# Fitting a minibinder to a GspE N-terminal domain

The surface this binder covers is a helical patch with methionines and phenylalanines in the middle and charged side chains around the rim. It belongs to a type II secretion system protein GspE N-terminal domain-containing protein from Candidatus Dependentiae. All structures and binding effects here are computed predictions, with no experimental measurements behind them.

Target sequence: MKKEISFVQRLTTSLLANQAITQKEADSLVTMFHDRAKGKVDNFLLDEGMVEREELLKALSDVYQVPYFDVHGYFFEHDLLATFPKDILISKGIIPLQIDEDILIVVASNPEDPELLDVIGHSVSYDIQFNVGIARDIIDAIEEYYDQSAILDDIEEFDEDYDDEDDMDEDDDMDEDIFDDEY

Starting binder, 73 residues: SSMDVLEFLAKLFEEILERSGLDADDEELAETFEELVEEVDEELEEEAEEYREFFLRLVRFILREMKKRKEAQ

Computed backbone of the complex, before any changes:
């Protein structure tokens, strides 16, 4: 019989080893949060102030054995994000960080997702390296980027009489939906 | 032992989530916790009370997430 250690158990083991949480907290999380909190334990830990963002990132790095990257407050390159469909970035919890020679560094909420390389390969042909990031921060960064892009497009459409091009054929301000089930 | 109380609390966690409405307030959740904890022996009740604040924080968090998912549909 194959034993699989849950994400909650893997995360709390690392947080405990790094002294970010107590044994009592770790036991409580594993026992009560195990099946209901897949993908949500991060939000709980941050919202309740049980861990700092850096402590969580270090633990995620230990779990996934990749470097961590703090996306909170980082300014992502517009041209690089625009290369990828928004719905792919949101659904997979990934955000492209930078290109270093022939390597694209991608921040992923789950670097162990076996579909990531195939999905990324539909948009680019770089070699891929992953950093791990906090899932909610990745989603927030993507949504902030697209909100800013929608505002800029609207401004250009409204400012047509100000000696600009008047190609307002389409309205590009499509609403993005937040998919809570996968989030 | 601490494992006994945690197993009890895990069972209680599931029961409170099943009983509570998504809009239950703090007093309602606390009352439900106390009602269920009083049904066990005094030693286990005392141990469970040591986890009360953590337990109720977790219940509120999960109810809020369930509500957000329902409203997104």
């Amino acid at each position: 019989m194959k034993k699989e250690i849950s994400f909650v158990q893997r995360l709390t083991t690392s947080l405990l080893a790094n002294q970010a949480i107590t044994q009592k907290e770790a036991d409580s999380l594993v026992t009560m949060f195990h099946d209901r909190a897949k993908g949500k334990v991060d939000n709980f830990l941050l919202d309740e102030g049980m861990v700092e963002r850096e402590e969580l990132l270090k633990a995620l790095s230990d779990v996934y054995q990749v470097p961590y990257f703090d996306v909170h407050g980082y300014f992502f390159e517009h041209d690089l994000l625009a290369t990828f469909p928004k719905d792919i970035l949101i659904s997979k919890g990934i955000i492209p960080l930078q290109i270093d020679e022939d390597i694209l560094i991608v921040v992923a909420s789950n670097p162990e997702d076996p579909e990531l390389l195939d999905v990324i390969g539909h948009s680019v042909s770089y070699d891929i390296q992953f950093n791990v990031g906090i899932a909610r921060d990745i989603i927030d960064a993507i949504e902030e980027y697209y909100d800013q892009s929608a505002i800029l497009d609207d401004i250009e459409e409204f400012d047509e009489d100000y000696d600009d091009e008047d190609d307002m054929d389409e309205d590009d301000d499509m609403d993005e939906d937040i998919f809570d089930d996968e989030y | 032992s601490s494992m006994d109380v945690l197993e009890f609390l895990a069972k209680l966690f599931e029961e409170i989530l099943e009983r509570s409405g998504l809009d239950a307030d703090d007093e309602e959740l606390a009352e439900t916790f106390e009602e269920l904890v009083e049904e066990v022996d005094e030693e286990l009740e005392e141990e469970a009370e040591e986890y009360r604040e953590f337990f109720l924080r977790l219940v509120r968090f999960i109810l809020r997430e369930m509500k957000k998912r329902k409203e997104a549909q």

The binder's helix 3 lays Phe54, Phe55, Leu58 and Phe61 across target Leu29, Met32, Phe33, Phe44 and Met50, while its Arg57 pairs with target Glu48. Helix 1 reaches target Asp27 and Arg36. Mutations always refer to the binder, and each candidate is compared with the parent sequence, meaning the best design so far.

## Helix 3 and the hydrophobic patch

Q: True or false: p.Ala30Lys, p.Arg52Pro and p.Arg69Glu barely change predicted binding.

A: False; it deteriorates sharply. None of these positions steadily touches the target in the parent. Glu69 gains a hydrogen bond to the backbone of target Lys38, but the binder shifts and helix 1 loses contacts with target Asp27 and Arg36. Proline cannot donate a backbone hydrogen bond, so Pro52 may distort helix 3.

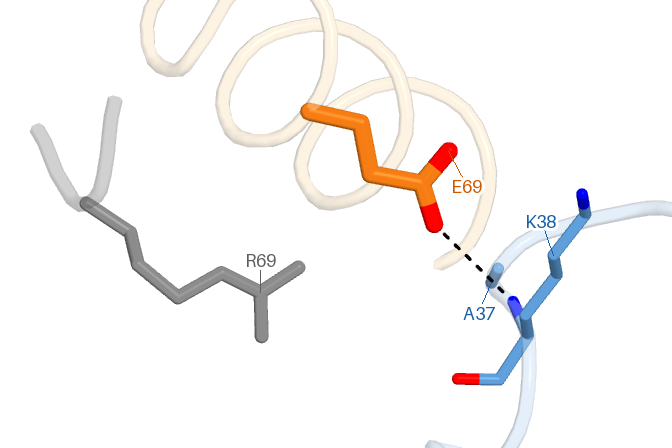
p.Arg69Glu near target Ala37 and Lys38, with the old side chain gray, the new one orange and target residues blue. These views use one predicted model apiece and draw its polar contacts as dashes; only those that persist from model to model count as bonds in the text.

Q: Any predicted binding penalty from p.Leu6Gln, p.Phe61Gln and p.Lys68Asn?

A: Yes, a heavy one, and the binder finds no reliable placement. In the parent, Leu6 rests on target Asp27, and Phe61 lies against target Phe33, Lys40, Asn43 and Phe44. Trading that ring for a polar amide is a plausible cause.

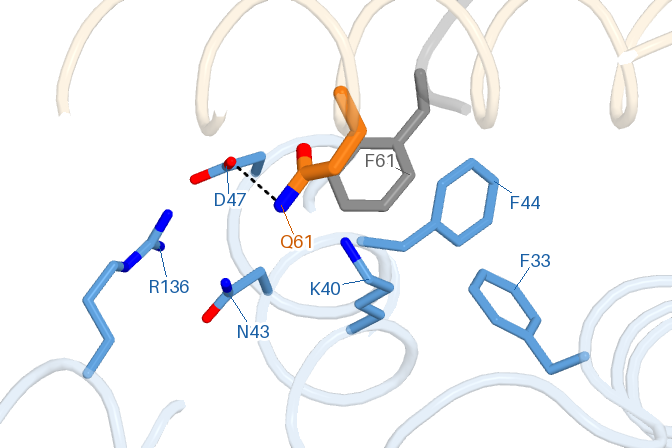
p.Phe61Gln with target Phe33, Lys40, Asn43 and Phe44.

Q: Does the candidate with p.Ala10Gly, p.Leu58Ile and p.Phe61Trp show enhanced predicted affinity?

A: Yes, greatly enhanced, and it becomes the parent sequence. In a shifted pose, Trp61 keeps the phenylalanine's partners, reaches target Asp47 and Glu48, and hydrogen-bonds to Asp47. Tryptophan offers both a broad ring and an NH donor, which may suit this border between greasy and acidic surface. Ile58 adds target Ser28 to Met32, Phe33 and Phe44, while Gly10 only grazes target Thr31. The three mutations share the credit.

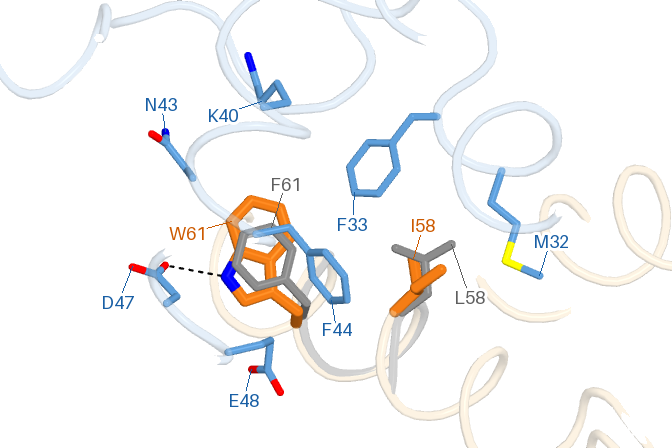
p.Phe61Trp and p.Leu58Ile among target Met32, Phe33, Phe44 and Asp47.

Q: Good or bad for predicted binding: p.Leu6Lys, p.Gly10Ala and p.Phe54Tyr?

A: Very bad, with no dependable binding arrangement. The parent's Phe54 nestles against target Glu25, Ser28, Leu29, Phe44 and Met50, where an extra hydroxyl may be hard to accommodate. Lys6 could in principle pair with target Asp27, but any such benefit fails to rescue this candidate.

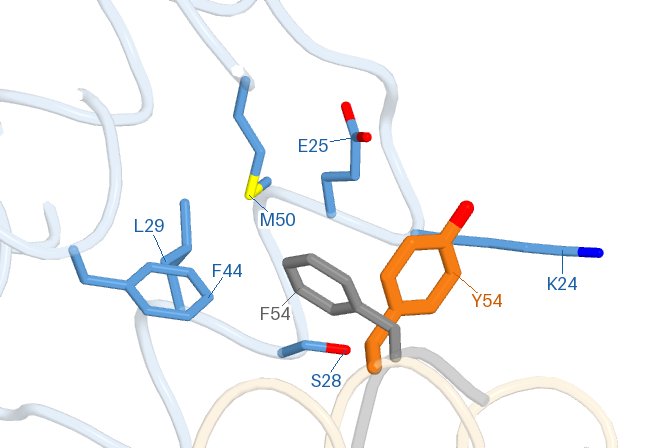
p.Phe54Tyr beside target Ser28, Leu29, Phe44 and Met50.

## Helix 1 along target Thr31 and Met32

Q: True or false: p.Gly10His, p.Phe13Trp and p.Glu65Leu leave predicted binding much as it is.

A: False; it falls steeply, and the binder's position becomes uncertain. The parent's Gly10 and Phe13 face target Thr31 and Met32, so enlarging both may crowd helix 1. Removing the acidic Glu65 from beside target Asp47 does not compensate.

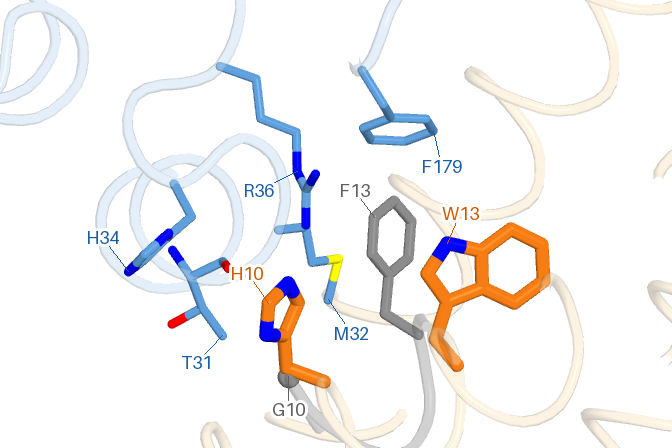
p.Phe13Trp and p.Gly10His near target Thr31, Met32 and Arg36.

Q: Do p.Leu6Glu, p.Glu14Asp and p.Ile62Val carry a predicted binding penalty?

A: Yes, a large one. The pose moves, and position 6 leaves target Asp27 to hydrogen-bond with Thr31, perhaps repelled by the like charge. Asp14 keeps the salt bridge to target Arg36, but the shorter Val62 loses target Phe33.

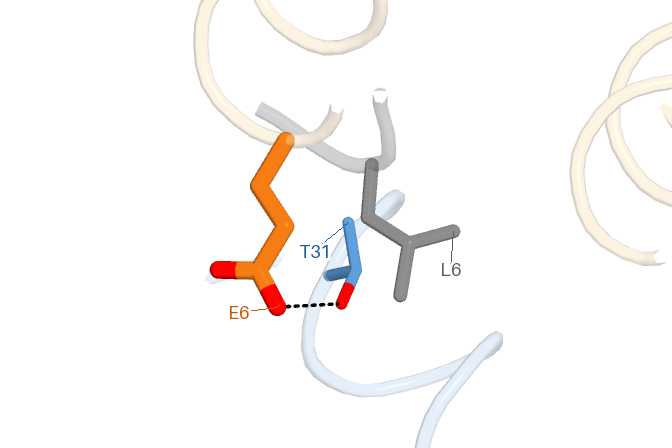
p.Leu6Glu beside target Thr31.

## Around target Glu48 and Ser28

Q: Is affinity predicted to be enhanced by p.Arg57Gln, p.Ile58Leu and p.Arg69Leu?

A: No, diminished. Arg57 offers target Glu48 both a salt bridge and a backbone hydrogen bond. Neutral Gln57 still hydrogen-bonds to that residue but cannot pair charges with it. Leu58 also gives up target Ser28, and either loss could matter.

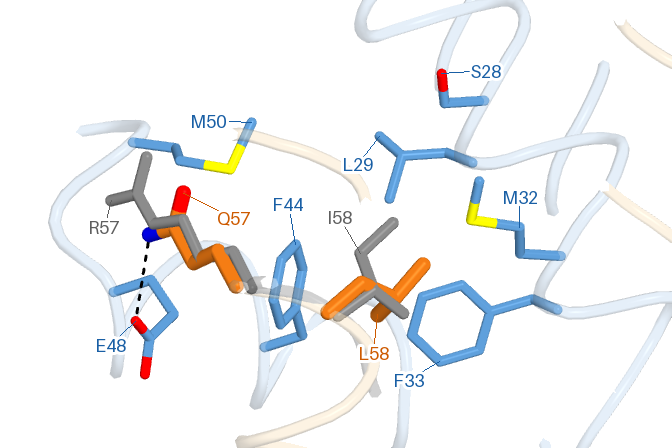
p.Ile58Leu and p.Arg57Gln with target Ser28, Met32, Phe44 and Glu48.

Q: Are p.Leu6Met, p.Phe54Trp and p.Glu65Ala expected to be good or bad for binding?

A: Decidedly bad. Trp54 adds contact with target Met32 and a hydrogen bond to Ser28, yet the binder moves. Met6 leaves target Asp27, Tyr51 leaves target Lys24, and Arg57 loses its backbone hydrogen bond. The bigger ring may gain its contacts at its neighbors' expense.

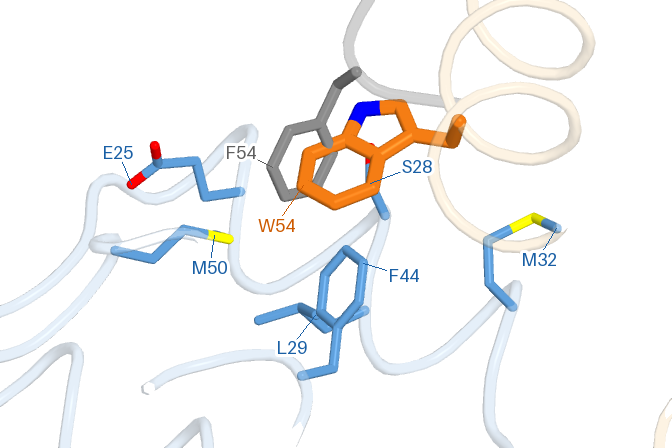
p.Phe54Trp among target Ser28, Leu29, Met32 and Phe44.

Q: True or false: p.Leu9Val, p.Arg57Glu and p.Arg69Asn have little effect on modelled binding.

A: False; it deteriorates. Glu57 lies against target Phe44 and Glu48, putting like charges where there was a salt bridge. Val9 and Asn69 merely brush the target. Both replacements of Arg57 thus point toward a preference for positive charge here.

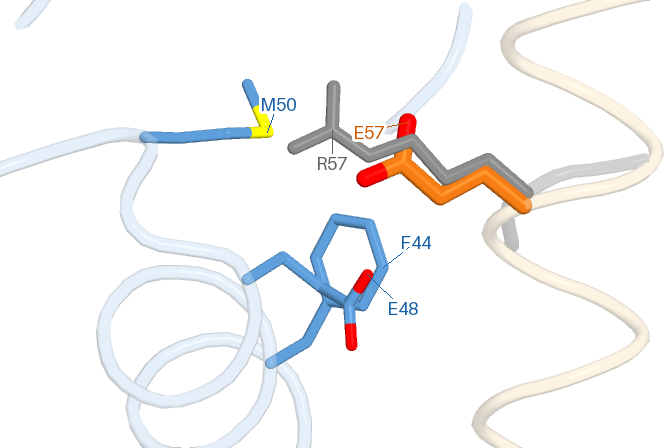
p.Arg57Glu near target Phe44, Glu48 and Met50.

Q: Any computed binding penalty from p.Glu14Asp, p.Arg64Ser and p.Arg69Lys?

A: Yes, a severe one, with a change of pose. Ser64 loses the salt bridge that Arg64 makes to target Glu48. Asp14 still pairs with target Arg36, and Lys69 has no steady partner. The lost bridge is the visible difference, though it need not be the cause.

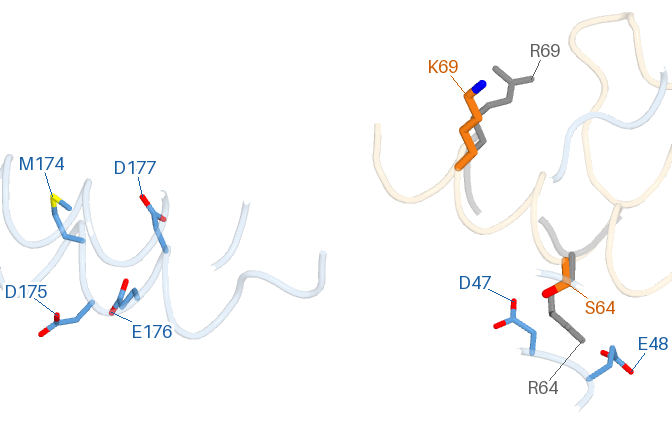
p.Arg69Lys and p.Arg64Ser with target Asp47, Glu48 and Asp175.

Q: Do p.Phe54Ile, p.Arg64Met and p.Glu65Lys enhance predicted affinity?

A: No, it is comparable, and the parent stays. Ile54 keeps the ring's partners except target Leu29. Met64 gives up the bridge to target Glu48, while Lys65 forms one with target Asp47 but also approaches target Arg136, a like charge. Gains and losses may cancel, and Arg64 appears dispensable in this combination.

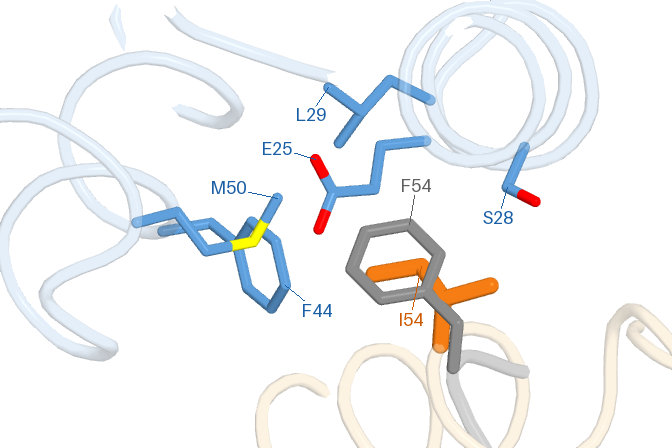
p.Phe54Ile beside target Glu25, Ser28, Phe44 and Met50.

Q: Good or bad for modelled binding: p.Gly10Leu, p.Tyr51Asp and p.Gln73Asn?

A: Very bad. Tyr51 leans on target Lys24, whereas the short Asp51 only skims target Ser28, and Leu10 finds no steady partner. The binder shifts, losing contacts with target Glu25, Asp27 and Ser28. The tyrosine may help seat this end of the interface.

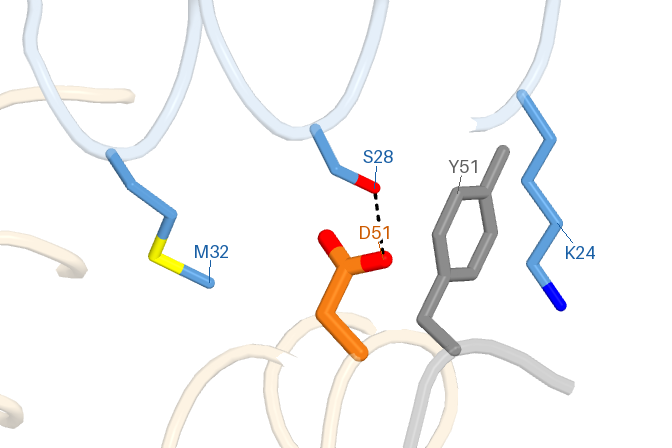
p.Tyr51Asp near target Lys24, Ser28 and Met32.

## Target Met32, Phe33 and the periphery

Q: True or false: p.Phe13Tyr, p.Ile62Val and p.Arg69Lys hardly alter predicted binding.

A: False; it drops a long way. Tyr13 still meets target Met32, but Val62 again loses target Phe33, and Ile58 loses target Ser28. Lys69 sits near target Lys40, so repulsion may add to the thinner packing.

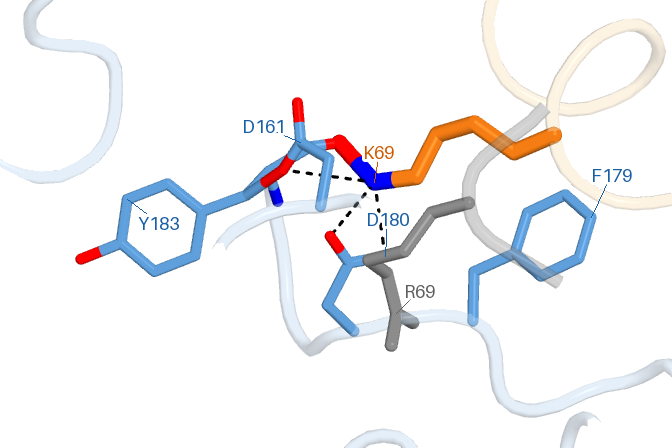
p.Arg69Lys with target Asp161, Phe179, Asp180 and Tyr183.

Q: Is a binding penalty predicted for p.Leu9Val, p.Leu17Val and p.Ile62Lys?

A: Yes, a large one. Lys62, like valine, fails to hold target Phe33, suggesting that this position needs hydrophobic bulk. In the altered pose Val9 gains target Met32 and Val17 has no steady partner, while Leu6, Phe13 and Ile58 each lose contact with a target neighbor.

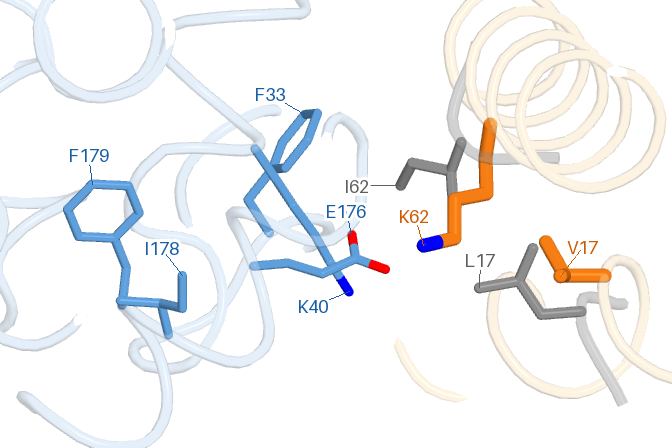
p.Ile62Lys and p.Leu17Val with target Phe33, Lys40 and Ile178.

Q: Does the candidate with p.Phe13Trp, p.Glu65Lys and p.Arg69Glu have enhanced computed affinity?

A: No, much diminished. Trp13 retains target Met32, but this time Lys65 makes no salt bridge, and Glu69 has no steady contact. The binder shifts, separating Glu14 from target Arg36 and Ile62 from target Phe33. A charge pair seen in one candidate need not form in another.

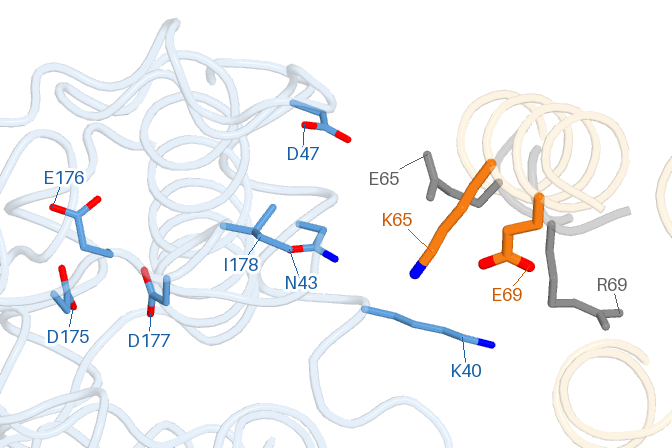
p.Glu65Lys and p.Arg69Glu with target Lys40, Asp47 and Asp175.

Q: Good or bad for predicted binding: p.Phe13Trp, p.Phe55Arg and p.Ile58Val?

A: Very bad, and no trustworthy complex emerges. In the parent, all three positions touch target Met32. Enlarging one, charging another and shortening the third probably spoils the nonpolar fit around that methionine.

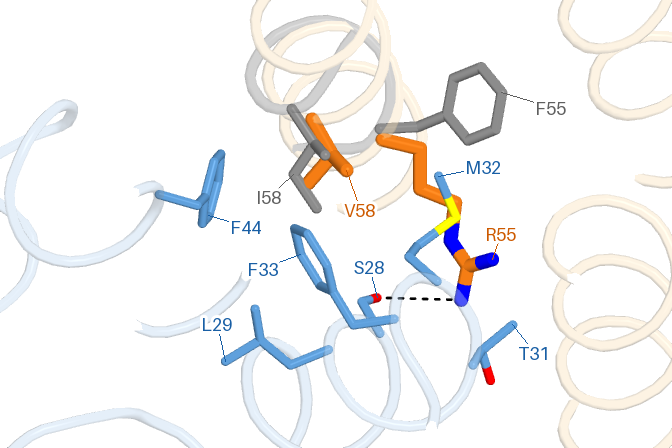
p.Ile58Val and p.Phe55Arg around target Met32, Phe33 and Phe44.

Q: True or false: p.Ala30Arg, p.Phe54Ile and p.Ile62Phe change predicted binding very little.

A: False; it improves, and this candidate becomes the parent sequence. Phe62 keeps target Phe33 and extends to Arg36 and Ile178. Ile54 retains target Glu25, Ser28 and Met50 but gives up Leu29 and Phe44, while Arg30 makes no steady contact. The ring's longer reach is the likeliest explanation, although it is never tested alone.

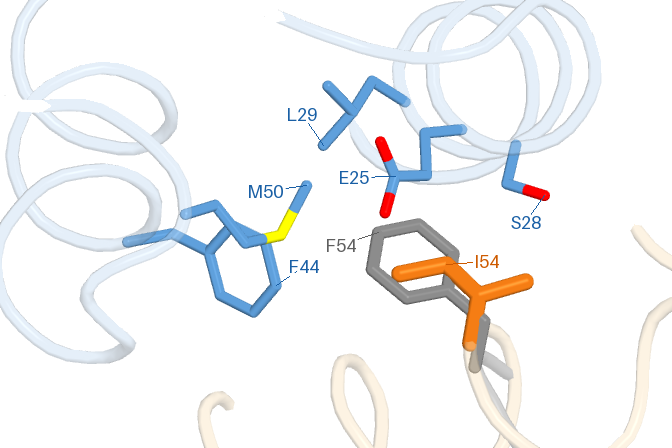
p.Phe54Ile with target Glu25, Ser28, Leu29, Phe44 and Met50.

Q: Any predicted binding penalty from p.Leu12Ile, p.Glu31Arg and p.Asp41Pro?

A: None, and no bonus either, so the parent stays. These positions, in helix 1, helix 2 and a loop, make no steady target contact before or after, which may explain the tolerance.

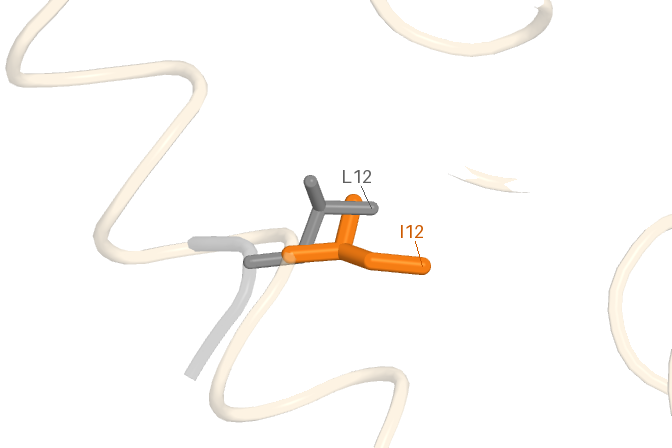
p.Leu12Ile, with no target residue close enough to be drawn.

## The whole interface

The best design carries p.Ala10Gly, p.Ala30Arg, p.Phe54Ile, p.Leu58Ile, p.Phe61Trp and p.Ile62Phe. Its interface is modelled with confidence, and it is predicted to bind far better than the starting binder.

Final sequence: SSMDVLEFLGKLFEEILERSGLDADDEELRETFEELVEEVDEELEEEAEEYREIFLRIVRWFLREMKKRKEAQ

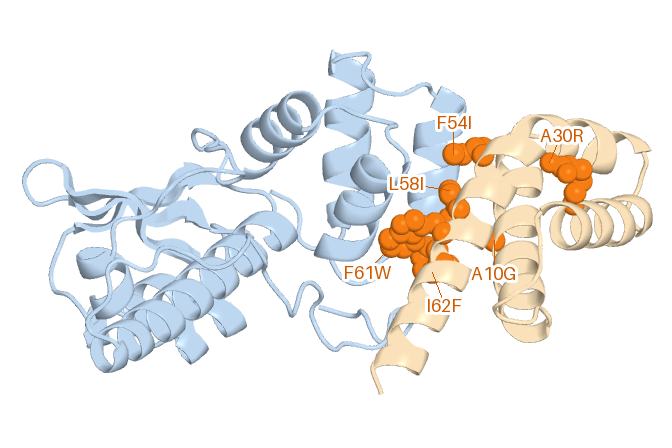
The final complex, with the target pale blue, the binder pale orange and side chains that differ from the start as orange spheres.

Because mutations arrive in groups, each preference is an inference. The predictions favor a hydrophobic face on helix 3: Phe55 and Ile58 against target Met32, Trp61 spanning target Phe33 and Phe44 while hydrogen-bonding to Asp47, and a large nonpolar residue such as Phe62 over target Phe33. Position 54 accepts phenylalanine or isoleucine.

At the rim, they favor positive Arg57 opposite target Glu48, Tyr51 on target Lys24, and Glu14 paired with target Arg36. Helix 1 fares best with Leu6, a tiny Gly10 and Phe13. Arg69 ends up against target Asp175, and every candidate replacing it fares worse, though the contacts do not clearly explain why.

The predictions disfavor tyrosine or tryptophan at binder positions 13 and 54, bulk at 10, a neutral or acidic residue at 57, valine or lysine at 62, proline within helix 3, and polar replacements for its central hydrophobic residues.